Target, the sulfurtransferase TusB from Pseudoalteromonas: MSIGTIHIFSKPASYYNSLQIEQLLANNDVVLLTADACYDHATYRQLPAKGYMLSHCALARGIATDYGYTLIDDNEWVTLIDNAEKSITW

Starting nanobody: EVKLVESGGGLVQPGGSLRLSCAASGFTISSYIMGWYRQTPGKQRDLVADISRSGSPYYGDSVKGRFTISRDNTKNTVYLQMNSLKPEDTAVYYCAADDINDPSADYWGQGTQVTVSS

The site spans target strand residues Tyr52, Thr70 and Leu71, a helix bearing Glu76, Thr79, Leu80 and Asn83, and loop residues including Lys50, Tyr67 and Asp73. Numbering is sequential along each chain, not by an antibody scheme. All structures and binding effects here come from computational prediction, not laboratory measurement.

## Design 1

Here's what R53K, Y58F and D99P do to the starting binder: they lower its predicted affinity. In CDR2, Arg53 forms a salt bridge with target Glu76, and Tyr58 hydrogen-bonds to the target's Ile63 backbone. Lysine shortens the reach, phenylalanine lacks the hydroxyl, and proline constrains CDR3. The variant cannot be placed reliably, so the cause stays open.

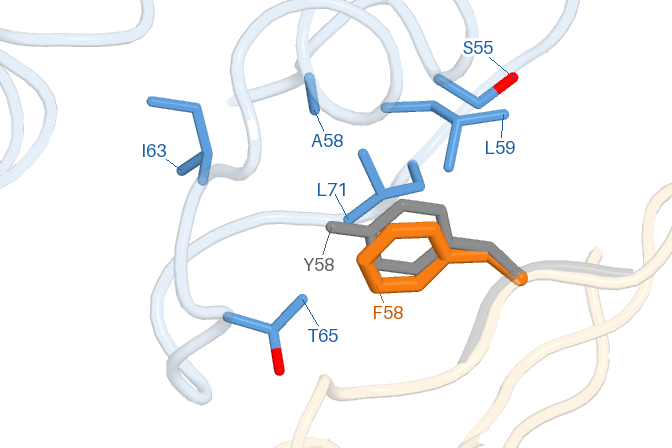
Y58F overlaid on the earlier pose near target Ile63 and Leu71, with the old side chain gray, the new one orange and target residues blue. Throughout, dashed lines are the polar contacts of just the one model drawn; the text follows the consensus of the predictions, so the two can differ.

## Design 2

Quick pass on R53T: it seems binding-neutral in the prediction. This CDR2 residue gives up its salt bridge to target Glu76 and its hydrogen bond to target Thr79. Threonine keeps the backbone bond to Glu76 and adds one from its hydroxyl, which may compensate. The starting binder remains the current lead.

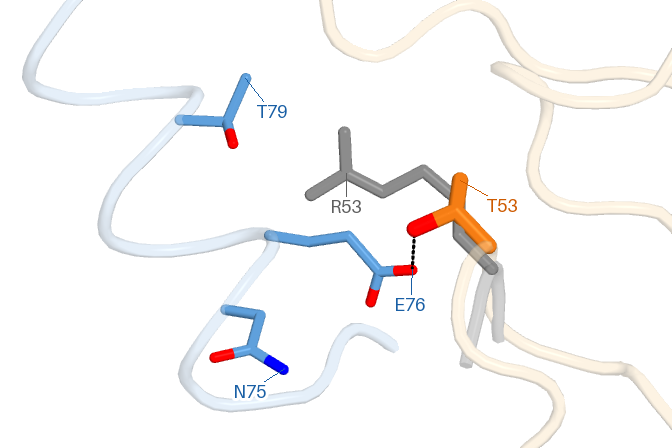
R53T beside target Asn75, Glu76 and Thr79.

## Design 3

For the I33R, P103Y and D106Q variant, predicted affinity falls sharply relative to the current lead. Arginine puts a charge where CDR1's Ile33 rests against target Thr70 and Glu76. In CDR3, tyrosine may crowd the spot Pro103 fills by target Ile3 and Val30, and glutamine cannot reproduce Asp106's salt bridge to target Lys50. No dependable complex emerges.

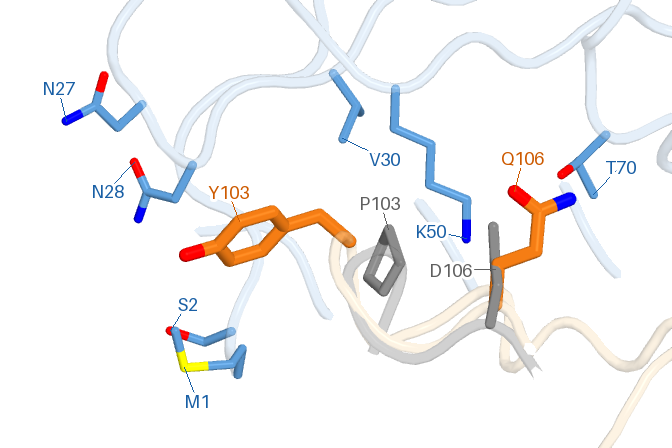
P103Y and D106Q with target Val30, Lys50 and Thr70.

## Design 4

What Y58I, N101T and P103V do to predicted binding is improve it, and all three carry forward. In CDR3, Val103 trades proline's contacts with target Val30, Lys50 and Tyr52 for Met1 and Asn28, keeping Ile3. It and binder Asp102 now hydrogen-bond to the Met1 backbone. Valine has a backbone NH that proline lacks, which may favor this pairing.

Binder Thr101 rests against target Asn83, where asparagine made a hydrogen bond, and CDR2's Ile58 keeps only target Leu71 from tyrosine's broad footprint. No single edit can take the credit.

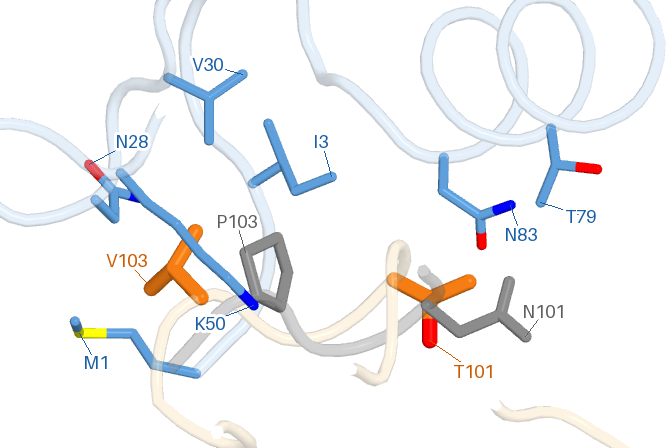
P103V and N101T with target Met1, Ile3, Asn28 and Asn83.

## Design 5

The verdict on I33H, D98W and I100M is a severely impaired binder in the model, with no trustworthy placement. Tryptophan removes the charge that CDR3's Asp98 pairs with target Lys50. Flexible methionine replaces Ile100 against target Tyr52, Ile72 and Leu80, and histidine makes a CDR1 contact more polar. Any of these could contribute.

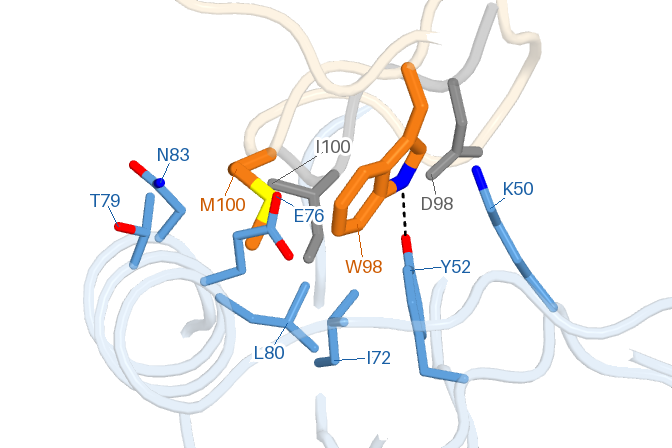
I100M and D98W among target Lys50, Tyr52, Ile72 and Leu80.

## Design 6

D98E is predicted to be detrimental to binding, relative to the current lead. Glutamate keeps the charge, yet loses the salt bridge to target Lys50 and the hydrogen bond to target Tyr52, lying against target Thr70 instead. Binder Asp106 takes over the Lys50 pairing without making up the loss. One extra methylene apparently puts the carboxylate out of register.

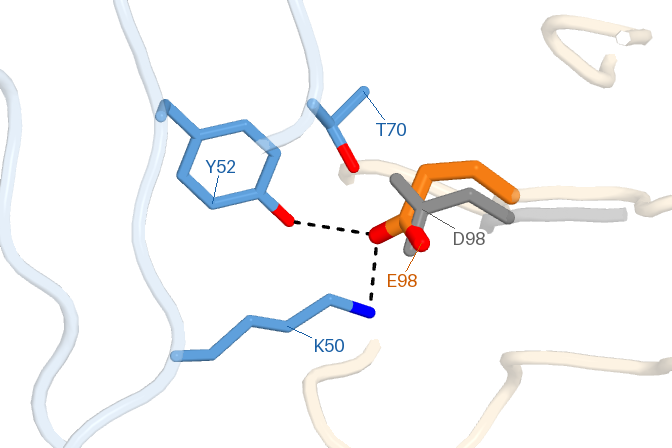
D98E with target Lys50, Tyr52 and Thr70.

## Design 7

Here's what I58N, I100L and V103P do: they greatly lower predicted affinity. Restoring proline at binder position 103 removes its backbone pairing with target Met1. Binder Leu100 loses target Ile72, while Asn58 sets a polar amide against the target's nonpolar Leu71. Polar bonds regained elsewhere evidently do not offset the combination.

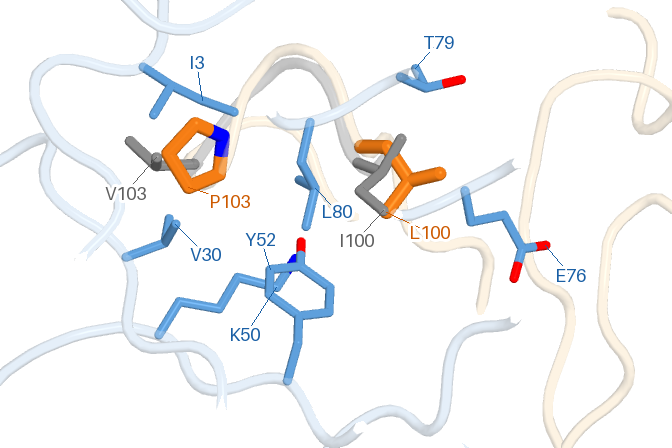
I100L and V103P with target Ile3, Val30, Tyr52 and Leu80.

## Design 8

Quick pass on I100Q: it seems to hurt modelled binding badly, leaving no settled arrangement. Binder Ile100 sits between the target's strand residues Tyr52 and Ile72 and its helix residues Glu76, Thr79 and Leu80. An amide buried in this largely nonpolar patch would probably shed water without finding replacement partners.

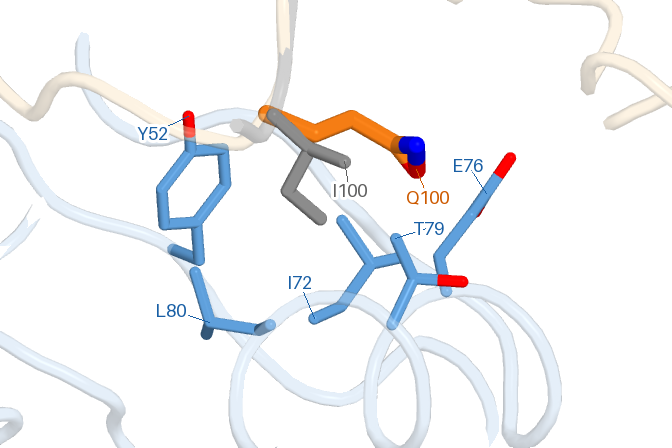
I100Q superimposed on the earlier pose, with target Tyr52, Ile72 and Leu80.

## Design 9

For the I100K variant, expected affinity falls far below the current lead's. Target Glu76 might look like a partner for lysine, but no credible complex results. Burying a charge beside target Tyr52 and Leu80, and losing isoleucine's branched shape, likely costs more than a salt bridge could repay.

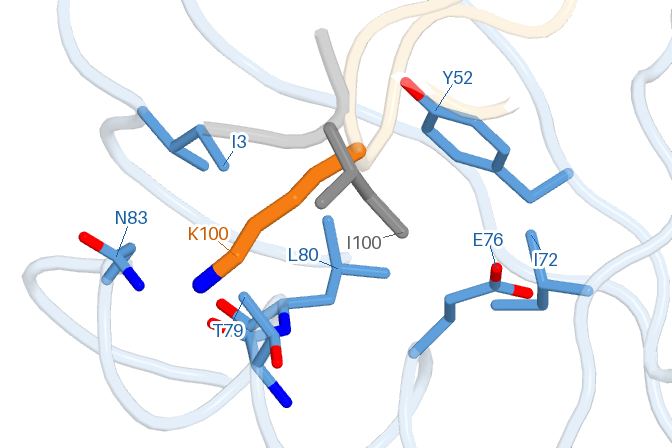
I100K laid onto the earlier pose, with target Tyr52, Glu76 and Leu80.

## Design 10

What I33F, D98Q and T101S do to computed binding is reduce it steeply. Glutamine cannot keep Asp98's salt bridge to target Lys50, phenylalanine adds bulk by target Thr70, and serine drops a methyl group beside target Asn83. With the variant's placement uncertain, these effects cannot be separated.

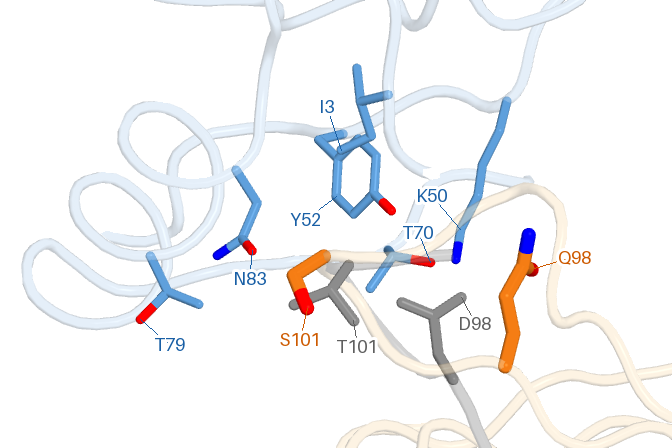
T101S and D98Q with target Lys50, Tyr52 and Asn83.

## Design 11

For D98G, the predicted verdict is an impaired binder. Without a side chain, this position loses its bonds to target Lys50 and Tyr52 and only grazes Thr70. Nearby CDR3 backbone groups pick up both partners, but binder Ile100 loses target Ile72 and Leu80. Aspartate may therefore help seat the loop as well as supply charge.

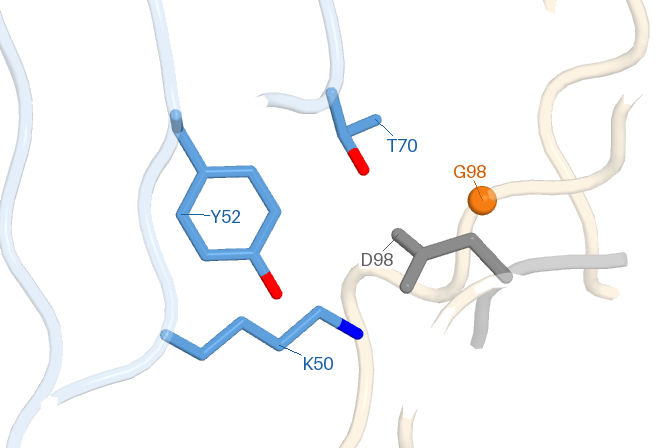
D98G with target Lys50, Tyr52 and Thr70.

## Design 12

S52K, I100H and D102I are expected to be highly detrimental to binding. Histidine brings a polar ring to Ile100's nonpolar patch, isoleucine replaces an aspartate bonded to the target's Met1 backbone, and lysine adds a long CDR2 side chain near target Asp73 and Glu76. The new contacts cannot be modelled reliably.

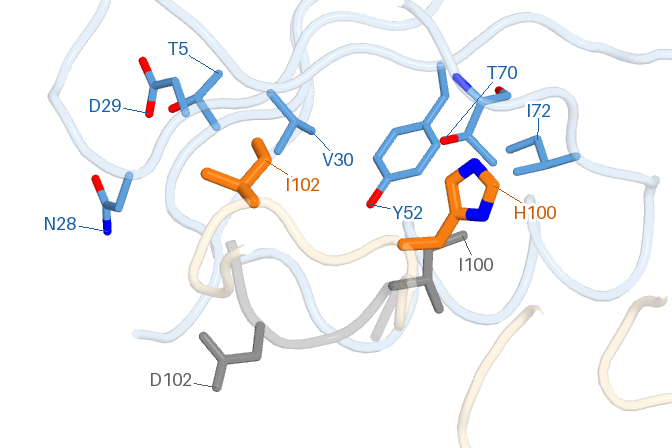
I100H and D102I overlaid on the earlier pose, with target Asn28, Val30, Tyr52 and Ile72.

## Design 13

Here's what D106L does: it raises predicted affinity, and it joins the current lead. Before the edit, CDR3's Asp106 has no stable target partner, and leucine only brushes target Lys50 and Thr70. The benefit may be indirect, since binder Asp98 gains a hydrogen bond to Thr70 and the binder's Ala105 backbone gains one to Lys50. Removing a spare negative charge perhaps lets the loop settle.

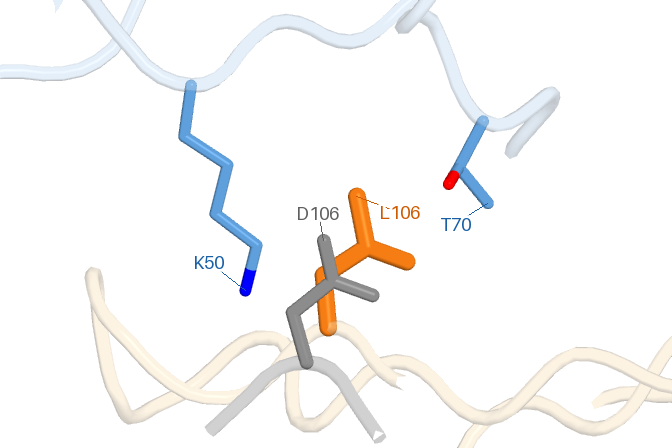
D106L beside target Lys50 and Thr70.

## Design 14

Quick pass on D50L, R53T and P57L: together they seem to help predicted binding, and all three CDR2 edits are kept. Binder Leu50 makes a nonpolar contact with target Leu71, which aspartate hardly reached. Binder Thr53 trades target Thr79 for a side-chain bond to Glu76, while binder Ser52 and Ser54 regain bonds to target Asp73. Position 57 has no lasting contact before or after. R53T alone was neutral in an earlier background, and each edit's share here is unknown.

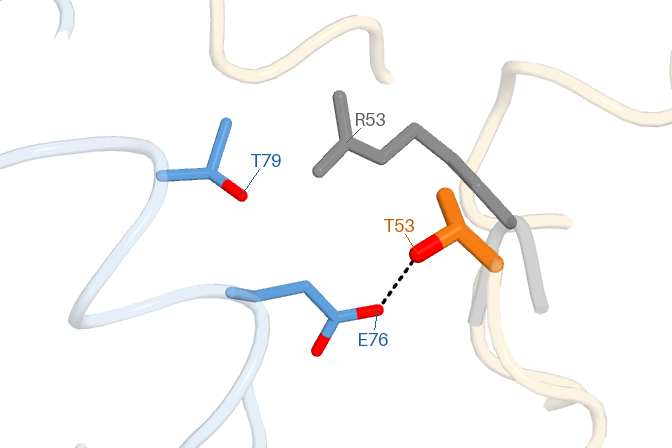
R53T with target Glu76 and Thr79.

## Design 15

For the I33F, L50F and D98N variant, modelled affinity drops steeply, and no clear binding mode remains. Aromatic rings may be too large where binder Ile33 and Leu50 meet target Thr70 and Leu71. Asparagine matches Asp98 in size but offers target Lys50 no charge.

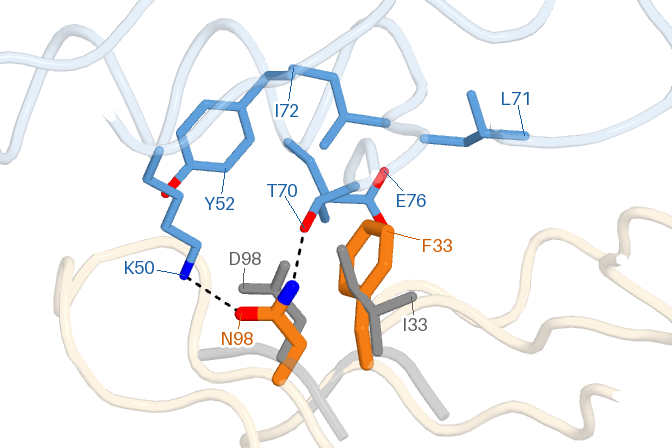
I33F and D98N with target Lys50, Tyr52, Thr70 and Glu76.

## Design 16

What T101V does to predicted binding is reduce it greatly. Binder Thr101 lies against target Asn83, and valine merely swaps its hydroxyl for a methyl, yet the complex no longer resolves convincingly. Asparagine also serves here in the starting binder, so polarity may matter, but the contacts do not explain so large a loss.

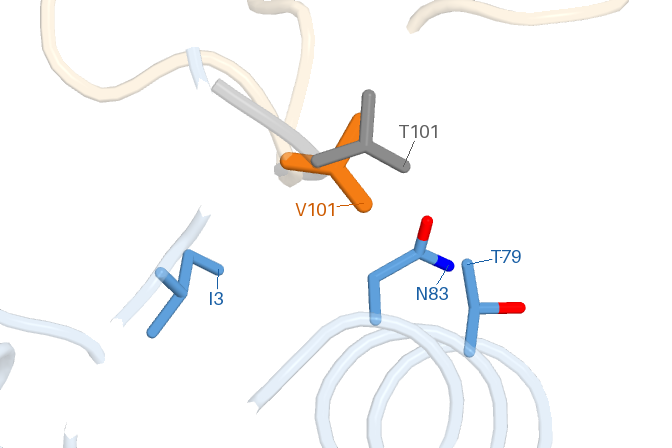
T101V with target Ile3, Thr79 and Asn83.

## Design 17

The computed verdict on I58L, D99T and V103I is a much impaired binder, with no reliable placement. In the current lead, Ile58 touches target Leu71, Asp99's backbone bonds to target Lys50, and Val103 fits against target Met1, Ile3 and Asn28. Altered branching or size may disturb these fits, though the contacts single out no cause.

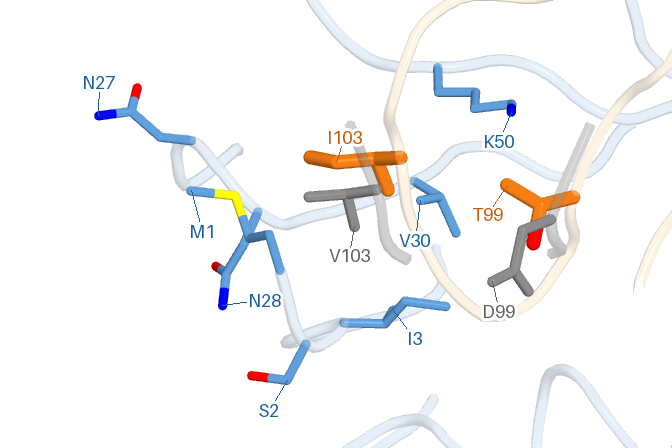
V103I and D99T with target Met1, Ile3, Asn28 and Lys50.

## Design 18

T53R, D98Y and I100Y are predicted to be strongly detrimental to binding. Earlier leads tolerate Arg53, so suspicion falls on the CDR3 tyrosines, although the variant's geometry is uncertain. One removes the charge facing target Lys50, and the other may overfill the space between target Tyr52 and Leu80.

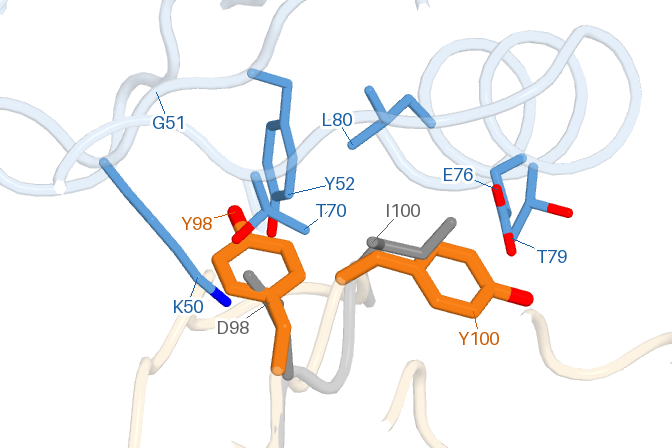
I100Y and D98Y laid onto the earlier pose, with target Lys50, Tyr52 and Leu80.

## What the target wants

The best overall is design 14, which carries D50L, R53T, P57L, Y58I, N101T, P103V and D106L. It is predicted to bind far better than the start, with moderate confidence in its modelled interface.

Final nanobody: EVKLVESGGGLVQPGGSLRLSCAASGFTISSYIMGWYRQTPGKQRDLVALISTSGSLIYGDSVKGRFTISRDNTKNTVYLQMNSLKPEDTAVYYCAADDITDVSALYWGQGTQVTVSS

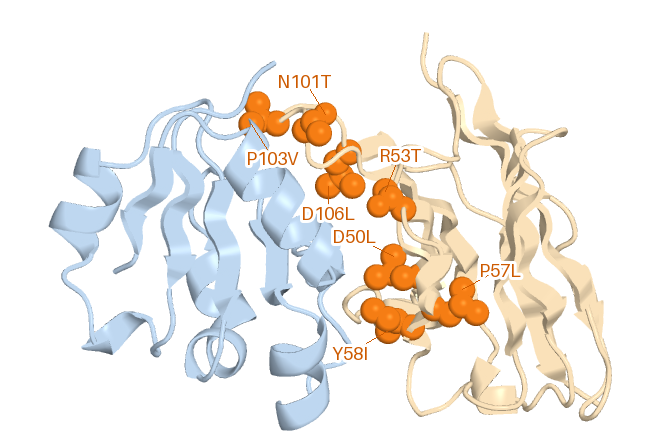
The final complex, with the target pale blue, the binder pale orange and side chains that differ from the start as orange spheres.

The predictions favor a closely fitted CDR3. Single edits support a short acid, Asp98, for target Lys50, Tyr52 and Thr70; a branched nonpolar Ile100 between target Tyr52 and the helix; threonine over valine at 101; and leucine over aspartate at 106. Grouped edits suggest Val103 for backbone pairing with target Met1, and aliphatic residues at 50 and 58 against target Leu71. Small hydroxyl side chains at binder positions 52 to 54 bond to target Asp73 and Glu76, while Ile33 covers target Thr70 and the framework meets target Tyr67.

The predictions disfavor lengthening or removing the side chain of Asp98, putting polar or charged groups at 100, and losing the hydroxyl of Thr101. Every design that adds an aromatic ring at 33, 50, 98, 100 or 103 also fares much worse, though always alongside other edits.